Side-chain changes in a minibinder designed against FlgA

The target was FlgA from unclassified Alphaproteobacteria, a protein that helps assemble the P-ring of the flagellar basal body. The site was a group of beta strands and adjoining loops, offering both backbone hydrogen bonds and hydrophobic side chains.

Target sequence, possibly a single domain: MRSRSLSAAALTFVAVMSGARVASADVVHVLYPVPTVTIYAGDAILSDMLIDKRFRLSRRAVGSYLRGSHDIVGKVARRTLVAGRPIPRNALQTSEVIPEGSRVTLVFGASGFTIKGVGKAIEGGSVGDTISVQNIDSGQLVRGVVQKDGTVDVRGQ

Starting binder, 66 residues: QFELIFINGELWVNFKGKWKKIDELDKEELKKFKKHLKKVFKENPIFKFALEFLLELVKIFKKFLQ

Computed backbone of the complex, before any changes:
Amino acid sequence: MRSRSLSAAALTFVAVMSGARVASADVVHVLYPVPTVTIYAGDAILSDMLIDKRFRLSRRAVGSYLRGSHDIVGKVARRTLVAGRPIPRNALQTSEVIPEGSRVTLVFGASGFTIKGVGKAIEGGSVGDTISVQNIDSGQLVRGVVQKDGTVDVRGQ
Amino acid sequence: QFELIFINGELWVNFKGKWKKIDELDKEELKKFKKHLKKVFKENPIFKFALEFLLELVKIFKKFLQ
């Protein structure tokens, strides 16, 4: 086995760039909001409980966790959320602030002037839902938007 | 700014951060409240629905705004 090939000329081959295989295509770096403290089942999630943390995940796993704090804040933990871990997409539930049949405060507000009344919620609702509220004595109905504080805001009709 | 709460057939008014019943307002407070209330209701049709829903509120307004 002998190479007589004087050889020095063979060293000029180096310029061939292989097509860069993007081996990193199956792994991505993603920021996820994570709890700063452990959040227990039934607890509401507040914005000061979350911090963005960088993770290295497979592309397949990226969709398993919630990426936007706007999809998380104001929701209720369905189960314990461990501090420092990404929040699974199915780990939250909507906070129902008004049970069906409950007594609620209606707010009629405009021009810095506010009128509040009491009615019966004909349907339950979460923050941002439009529900019907009945005056028990007159049977009259109004519709309004459920607020975080459990009131129903009656908008212009 | 004024606020109103109608609860259990009673009308409460927040005047300068203090809650009073409508019949506890003095003459000057009631005069200011009437003037402001008339303006706000004229300019904001939403309060027509409040009156339609809160029929006892209408009775109280008739008593004090005549």

All structures and binding outcomes described here were predicted by computation, and none was measured. The binder began with its first strand paired against target T114 and K116, and with two helices covering target F108, F113 and I115. Residues numbered up to 66 are the binder's, and those above 100 are the target's. Each mutant was compared with its parent, the best design at that point.

1. F53K replaced an aromatic residue in the second helix that lay against target L106, V133, Q134, N135, Q140, L141 and V142. Set against the parent, the mutant was a weaker predicted binder and was dropped. It could not be placed reliably on the target. A charged lysine was probably ill suited to this partly hydrophobic patch.

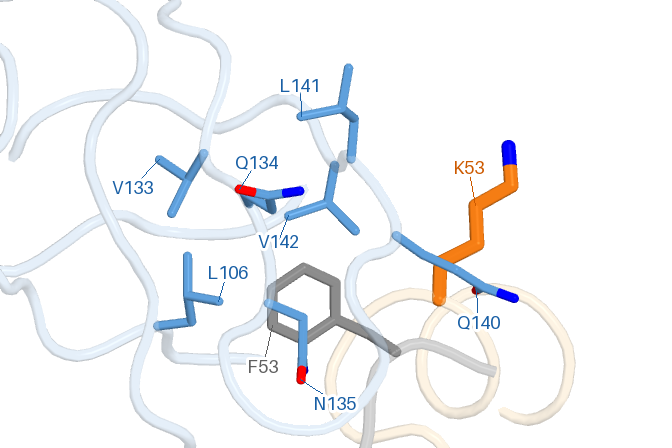
F53K, with the old side chain in gray, the new one in orange, and target residues including L106, N135 and V142 in blue. In every panel, a dashed line is a polar contact in that particular model; only those that persist from model to model count as bonds in the text.

2. F2L removed a ring that rested on target F113 from the start of the first strand. With this change, recognition of the target was predicted to deteriorate, and the parent was retained. No dependable binding geometry emerged. In this background, leucine may have covered F113 less well than phenylalanine.

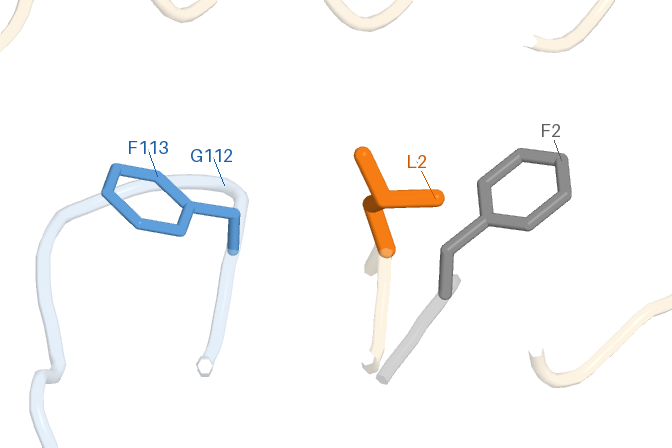
F2L beside target G112 and F113.

3. F2L was next combined with F41M, I46E and L54F. In the parent, F2 touched target F113, F41 touched F113 and I115, I46 met R155 and G156, and L54 lay on G117. The mutant won on predicted affinity, and all four changes were carried forward. L2 formed backbone hydrogen bonds with G112 and T114, E46 lay against A110 and F113, and F54 reached F108 and I115 as well as G117. M41 made no lasting contact, and binder L4, H36 and L37 left F113. Longer strand pairing and broader aromatic packing plausibly outweighed these losses, although no single change could be credited.

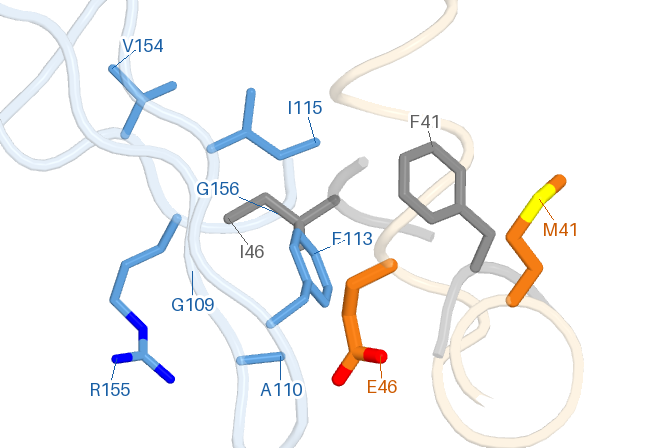
I46E and F41M among target residues including A110, F113, I115 and R155.

4. L4D, F6Y, F49Y and E52K were made together. L4 and F6 had paired with the target strand, L4 also touching I115, while F49 met G156 and E52 grazed Q140. Once these changes were introduced, the modelled interaction weakened greatly, and they were discarded. There was no trustworthy complex to inspect. Aspartate, a poor strand former, was a plausible cause at position 4, but its effect was not isolated.

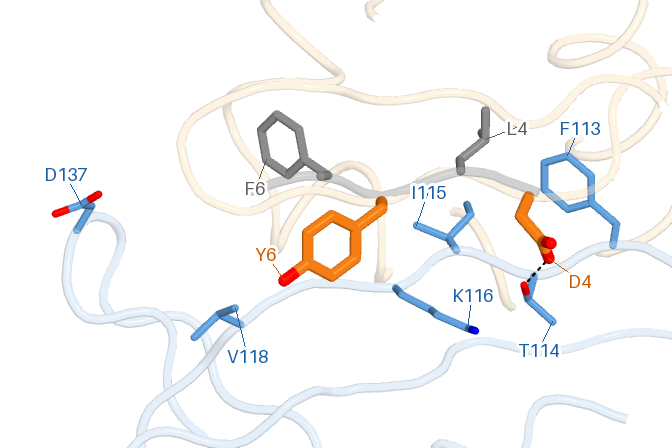
F6Y and L4D with target F113 to K116, V118 and D137.

5. L2N put a small polar side chain on the residue whose backbone bonded to target G112 and T114. The prediction for binding was far worse, so leucine stayed. The mutant found no well-defined position on the target. Asparagine has the same backbone groups, but its low preference for strands may have undermined their pairing.

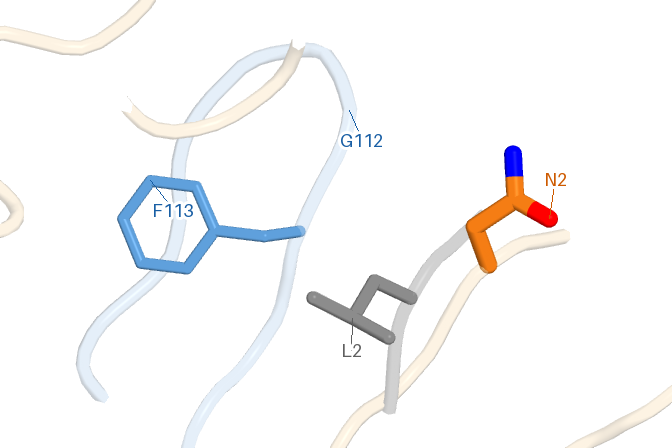
L2N next to target G112 and F113.

6. L2Y, L4I, N44Y and F47Y altered two strand-pairing residues along with N44, which bonded to the target G112 backbone and touched F113, and F47, which lay on F113 and I115. Beside the parent, this mutant was a far weaker predicted binder and was set aside. Its placement was uncertain. The added bulk may have crowded F113, though the four effects could not be separated.

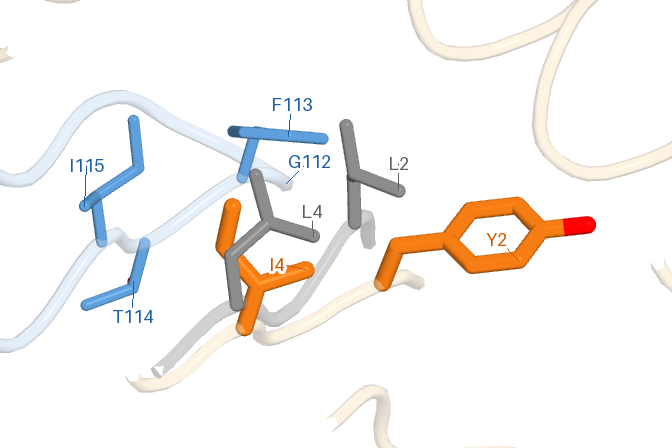
L4I and L2Y along target G112 to I115.

7. Q1F, L2Q, I5D and F53S changed two regions. In one, Q1 contacted target F113 and T114, L2 paired with G112 and T114, and I5 brushed K116. In the other, F53 sat among L106, F108, N135 and V142. Recognition was expected to deteriorate sharply, and the parent stood. No credible complex was obtained. Loss of the F53 ring may have contributed, as in mutant 1, as may a more polar strand.

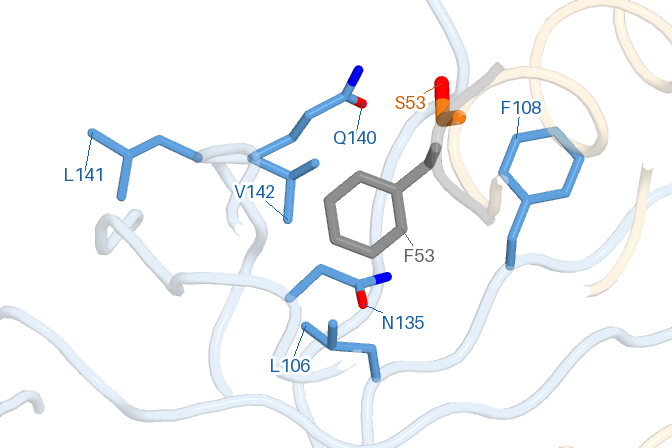
F53S amid target residues including L106, F108, N135 and V142.

8. F6D introduced an acid where the binder backbone bonded to target K116. Against the parent, the mutant lost on computed affinity and was not kept. The backbone bond survived, but neighboring I7 lost its contact with V118, and new contacts elsewhere did not compensate. Aspartate may have loosened this end of the strand or been repelled by nearby target D137.

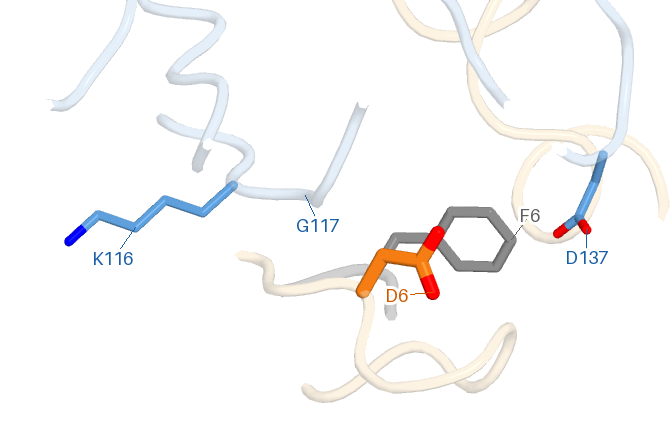
F6D near target K116, G117 and D137.

9. L2I exchanged leucine for its isomer at the position paired with target G112 and T114. The predicted interaction weakened severely, and the change was rejected. The binder could no longer be positioned with confidence. Since isoleucine is hydrophobic and favors strands, the likely difficulty was shape, namely its branch close to the backbone.

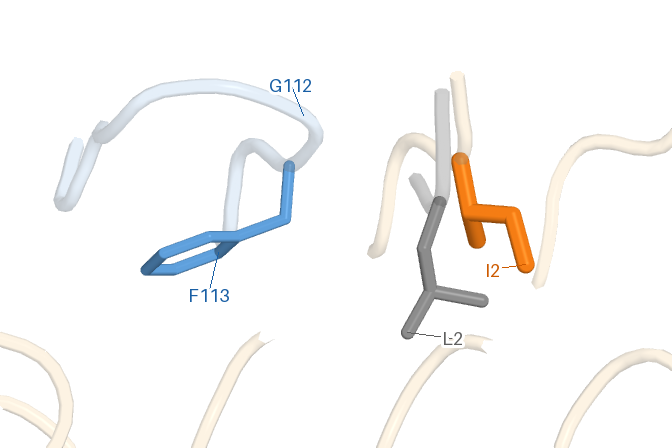
L2I alongside target G112 and F113.

10. A50L enlarged a small residue of the second helix that faced target F108. The computed verdict was worse binding, and alanine remained. Leucine reached I115 as well as F108, but binder E46 came away from F113 and other contacts rearranged. The larger side chain may have disturbed the seating of the helix, despite touching more of the target.

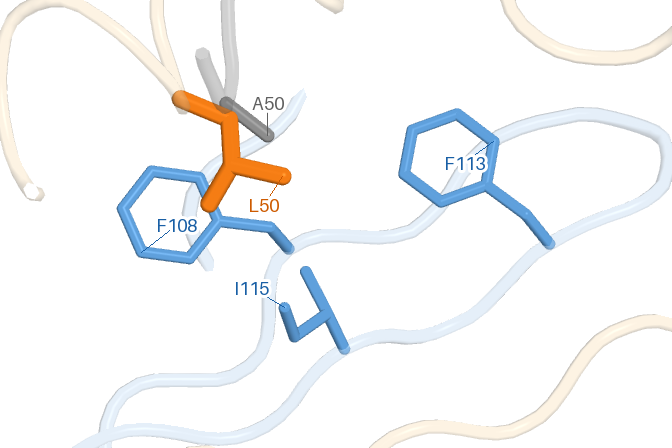
A50L facing target F108, F113 and I115.

11. L55P changed a residue at the start of the third helix that only skimmed target S138 and Q140. Set against the parent, the mutant was a stronger predicted binder and replaced it. Proline settled against both residues, the binder G9 backbone bonded to D137, and I5 and A50 gained contacts, while I7 and F53 lost some. Proline often suits the first turn of a helix, and its rigidity may have steadied this corner.

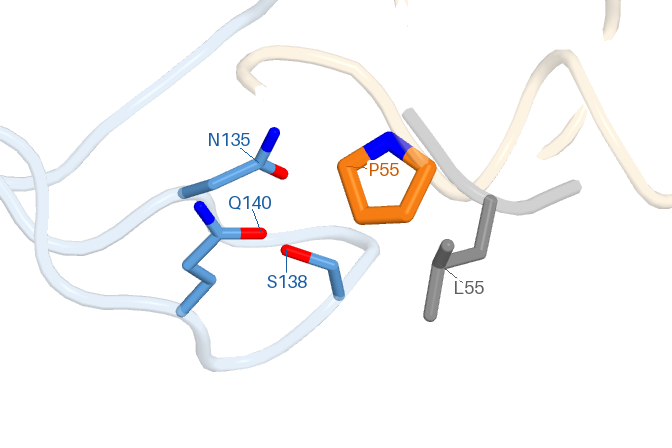
L55P with target N135, S138 and Q140.

12. I5F placed a ring on the first strand, where isoleucine had leaned on target K116. Recognition was predicted to improve, and the change was carried forward. F5 spread over T105, K116 and G117, and binder I7 regained V118, although the bond from G9 to D137 was lost. The broad ring probably covered the target strands more fully.

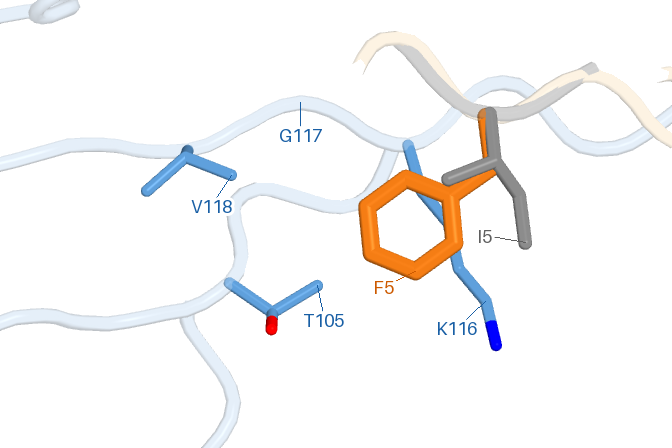
I5F opposite target T105, K116, G117 and V118.

13. E56K reversed the charge of a third-helix residue that hydrogen-bonded to target N135 and lay against the similarly charged D137. The mutant lost to the parent on predicted affinity, so glutamate was kept. Lysine bonded to the D137 backbone instead of N135, while binder F5 lost T105 and F54 lost V154. These contacts apparently mattered more than relief of the charge repulsion.

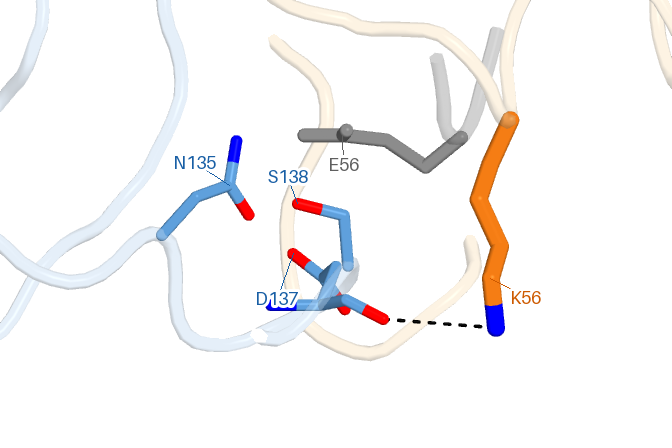
E56K beside target N135, D137 and S138.

14. V40Q made a first-helix residue that touched target F113 longer and polar. Once it was introduced, the modelled interaction persisted at about the same strength, and the parent was retained. Glutamine still touched F113 and bonded to the G112 backbone, while binder N44 bonded to that of S111. Such bonds may have done little more than replace bonds to water.

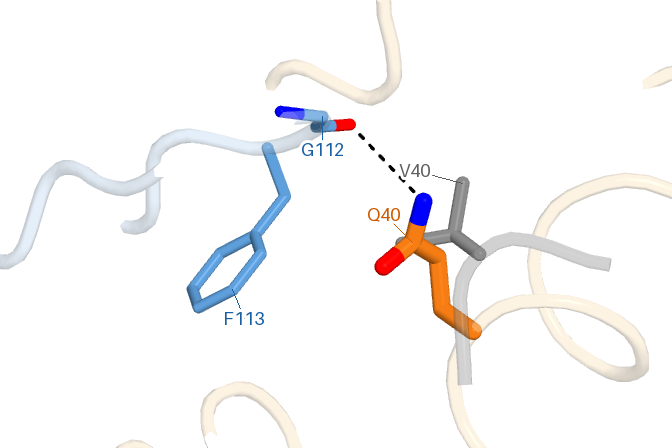
V40Q near target G112 and F113.

15. Q1Y, L2W, E46W and A50N all lay around target F113. Q1 had brushed that region, L2 had paired with G112 and T114, E46 had touched A110 and F113 and formed a salt bridge with R155, and A50 had met F108 and F113. The prediction was far worse binding, and none was kept. The binder shifted on the target. W2 preserved the pairing, but W46 retained only A110, N50 left both target rings, and binder F5 and F6 lost contacts. Added bulk and the missing salt bridge may have acted together.

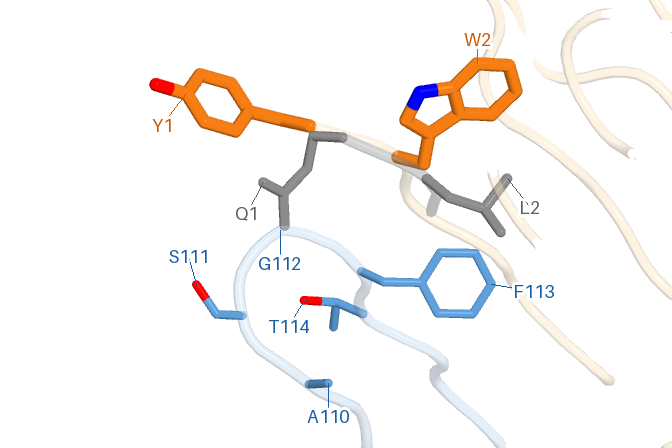
L2W and Q1Y along target A110 to T114.

16. F47G removed the second-helix side chain that covered target F113 and I115. Compared with the parent, the mutant was a much weaker predicted binder and was discarded. Glycine scarcely reached F108 and F113, and binder E46 lost both F113 and its salt bridge to R155. The change probably left a hydrophobic cavity and made the helix more flexible.

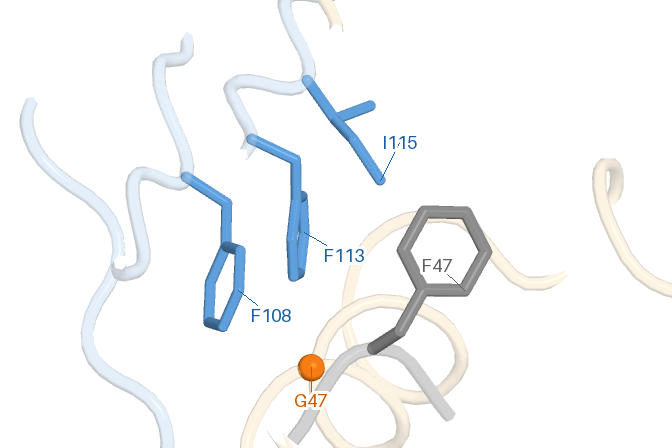
F47G facing target F108, F113 and I115.

17. F5V shortened the side chain that spanned target T105, K116 and G117. Recognition was expected to deteriorate, and phenylalanine stayed. Valine touched only K116, binder I7 lost V118, and G9 again bonded to D137. This reversed the contact changes of mutant 12, suggesting that valine and isoleucine both lacked the reach of the ring.

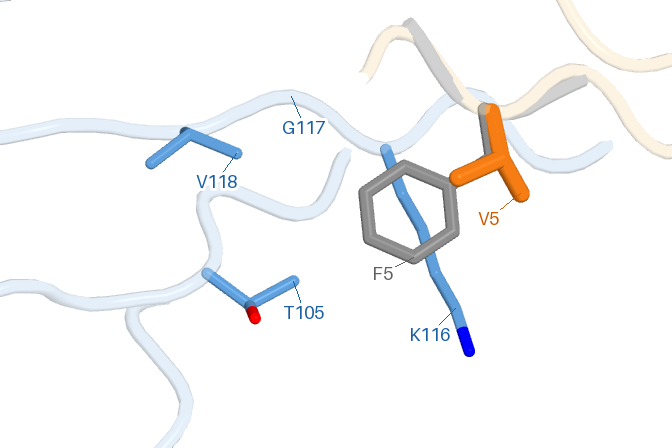
F5V with target T105, K116, G117 and V118.

18. F5W, F47Y, F54L and E56Q were each fairly conservative. F5 had covered target T105, K116 and G117, F47 had met F113 and I115, F54 had lain across L106 to F108, I115 to G117 and V154, and E56 had bonded to N135. The mutant lost heavily on computed affinity and was dropped. With no reliable complex, contacts could not explain the result, though several close fits may have been disturbed at once.

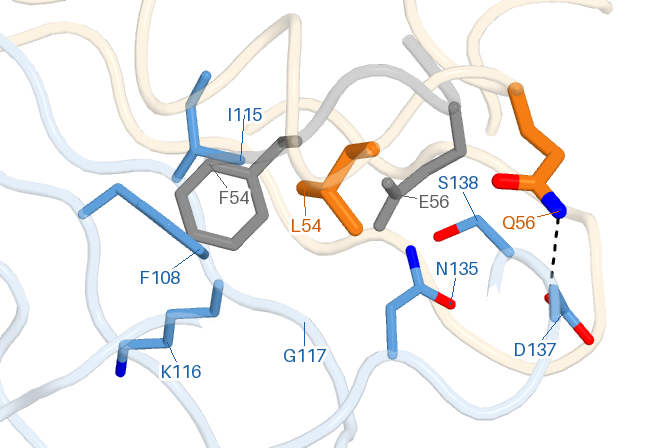
F54L and E56Q among target residues including F108, I115, N135 and D137.

19. E3L, F49R, F54Y and E56D were combined. E3 had grazed target T114, F49 had rested on F108, F54 had filled the patch around F108 and I115, and E56 had bonded to N135. With these changes the predicted interaction weakened, and the parent stood. R49 kept F108 and bonded to the R155 backbone, but lay near that residue's positive charge. Y54 traded some packing for hydrogen bonds to the backbones of L106, F108 and I115, and the shorter D56 no longer reached N135. Repulsion and lost contacts may together have outweighed the new bonds.

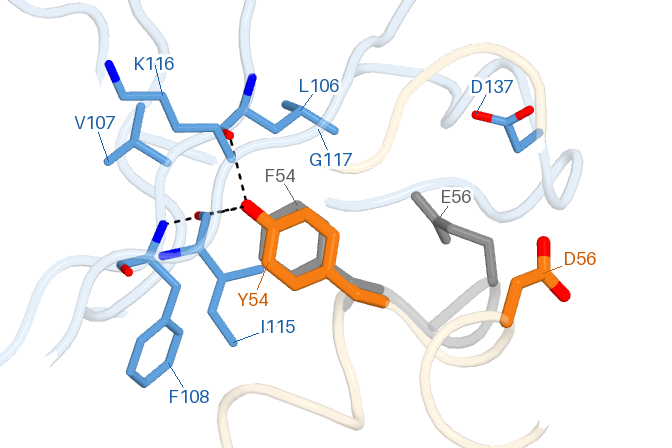
F54Y and E56D with target residues including L106, F108, I115 and D137.

The best design was mutant 12, which carried F2L, I5F, F41M, I46E, L54F and L55P. It was predicted to bind far better than the starting design, and its interface was modelled with confidence.

Final sequence: QLELFFINGELWVNFKGKWKKIDELDKEELKKFKKHLKKVMKENPEFKFALEFFPELVKIFKKFLQ

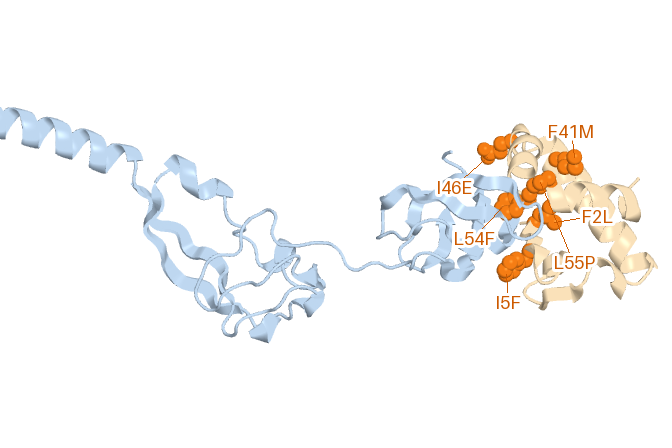
The final complex, with the target in pale blue, the binder in pale orange, and side chains that differ from the start as orange spheres.

The predictions favored a binder that paired its first strand with target G112, T114 and K116 through positions 2, 4 and 6. Leucine at position 2 was much preferred to asparagine or isoleucine, although it displaced the original phenylalanine only in company with other changes. Position 5 favored phenylalanine over smaller branched side chains, and position 6 favored it over aspartate.

The hydrophobic surface around target F108, F113, I115 and V142 was best served by phenylalanine at binder positions 47 and 53, with a small alanine at 50. F54 packed widely and E46 paired with target R155, but neither was tested alone. At the edge, the predictions favored proline at 55 and a glutamate at 56 able to reach target N135, while position 40 accepted valine or glutamine. They argued against removing the packed rings, putting charge in their place, enlarging position 50, or assuming that an extra hydrogen bond or a complementary charge would repay lost packing.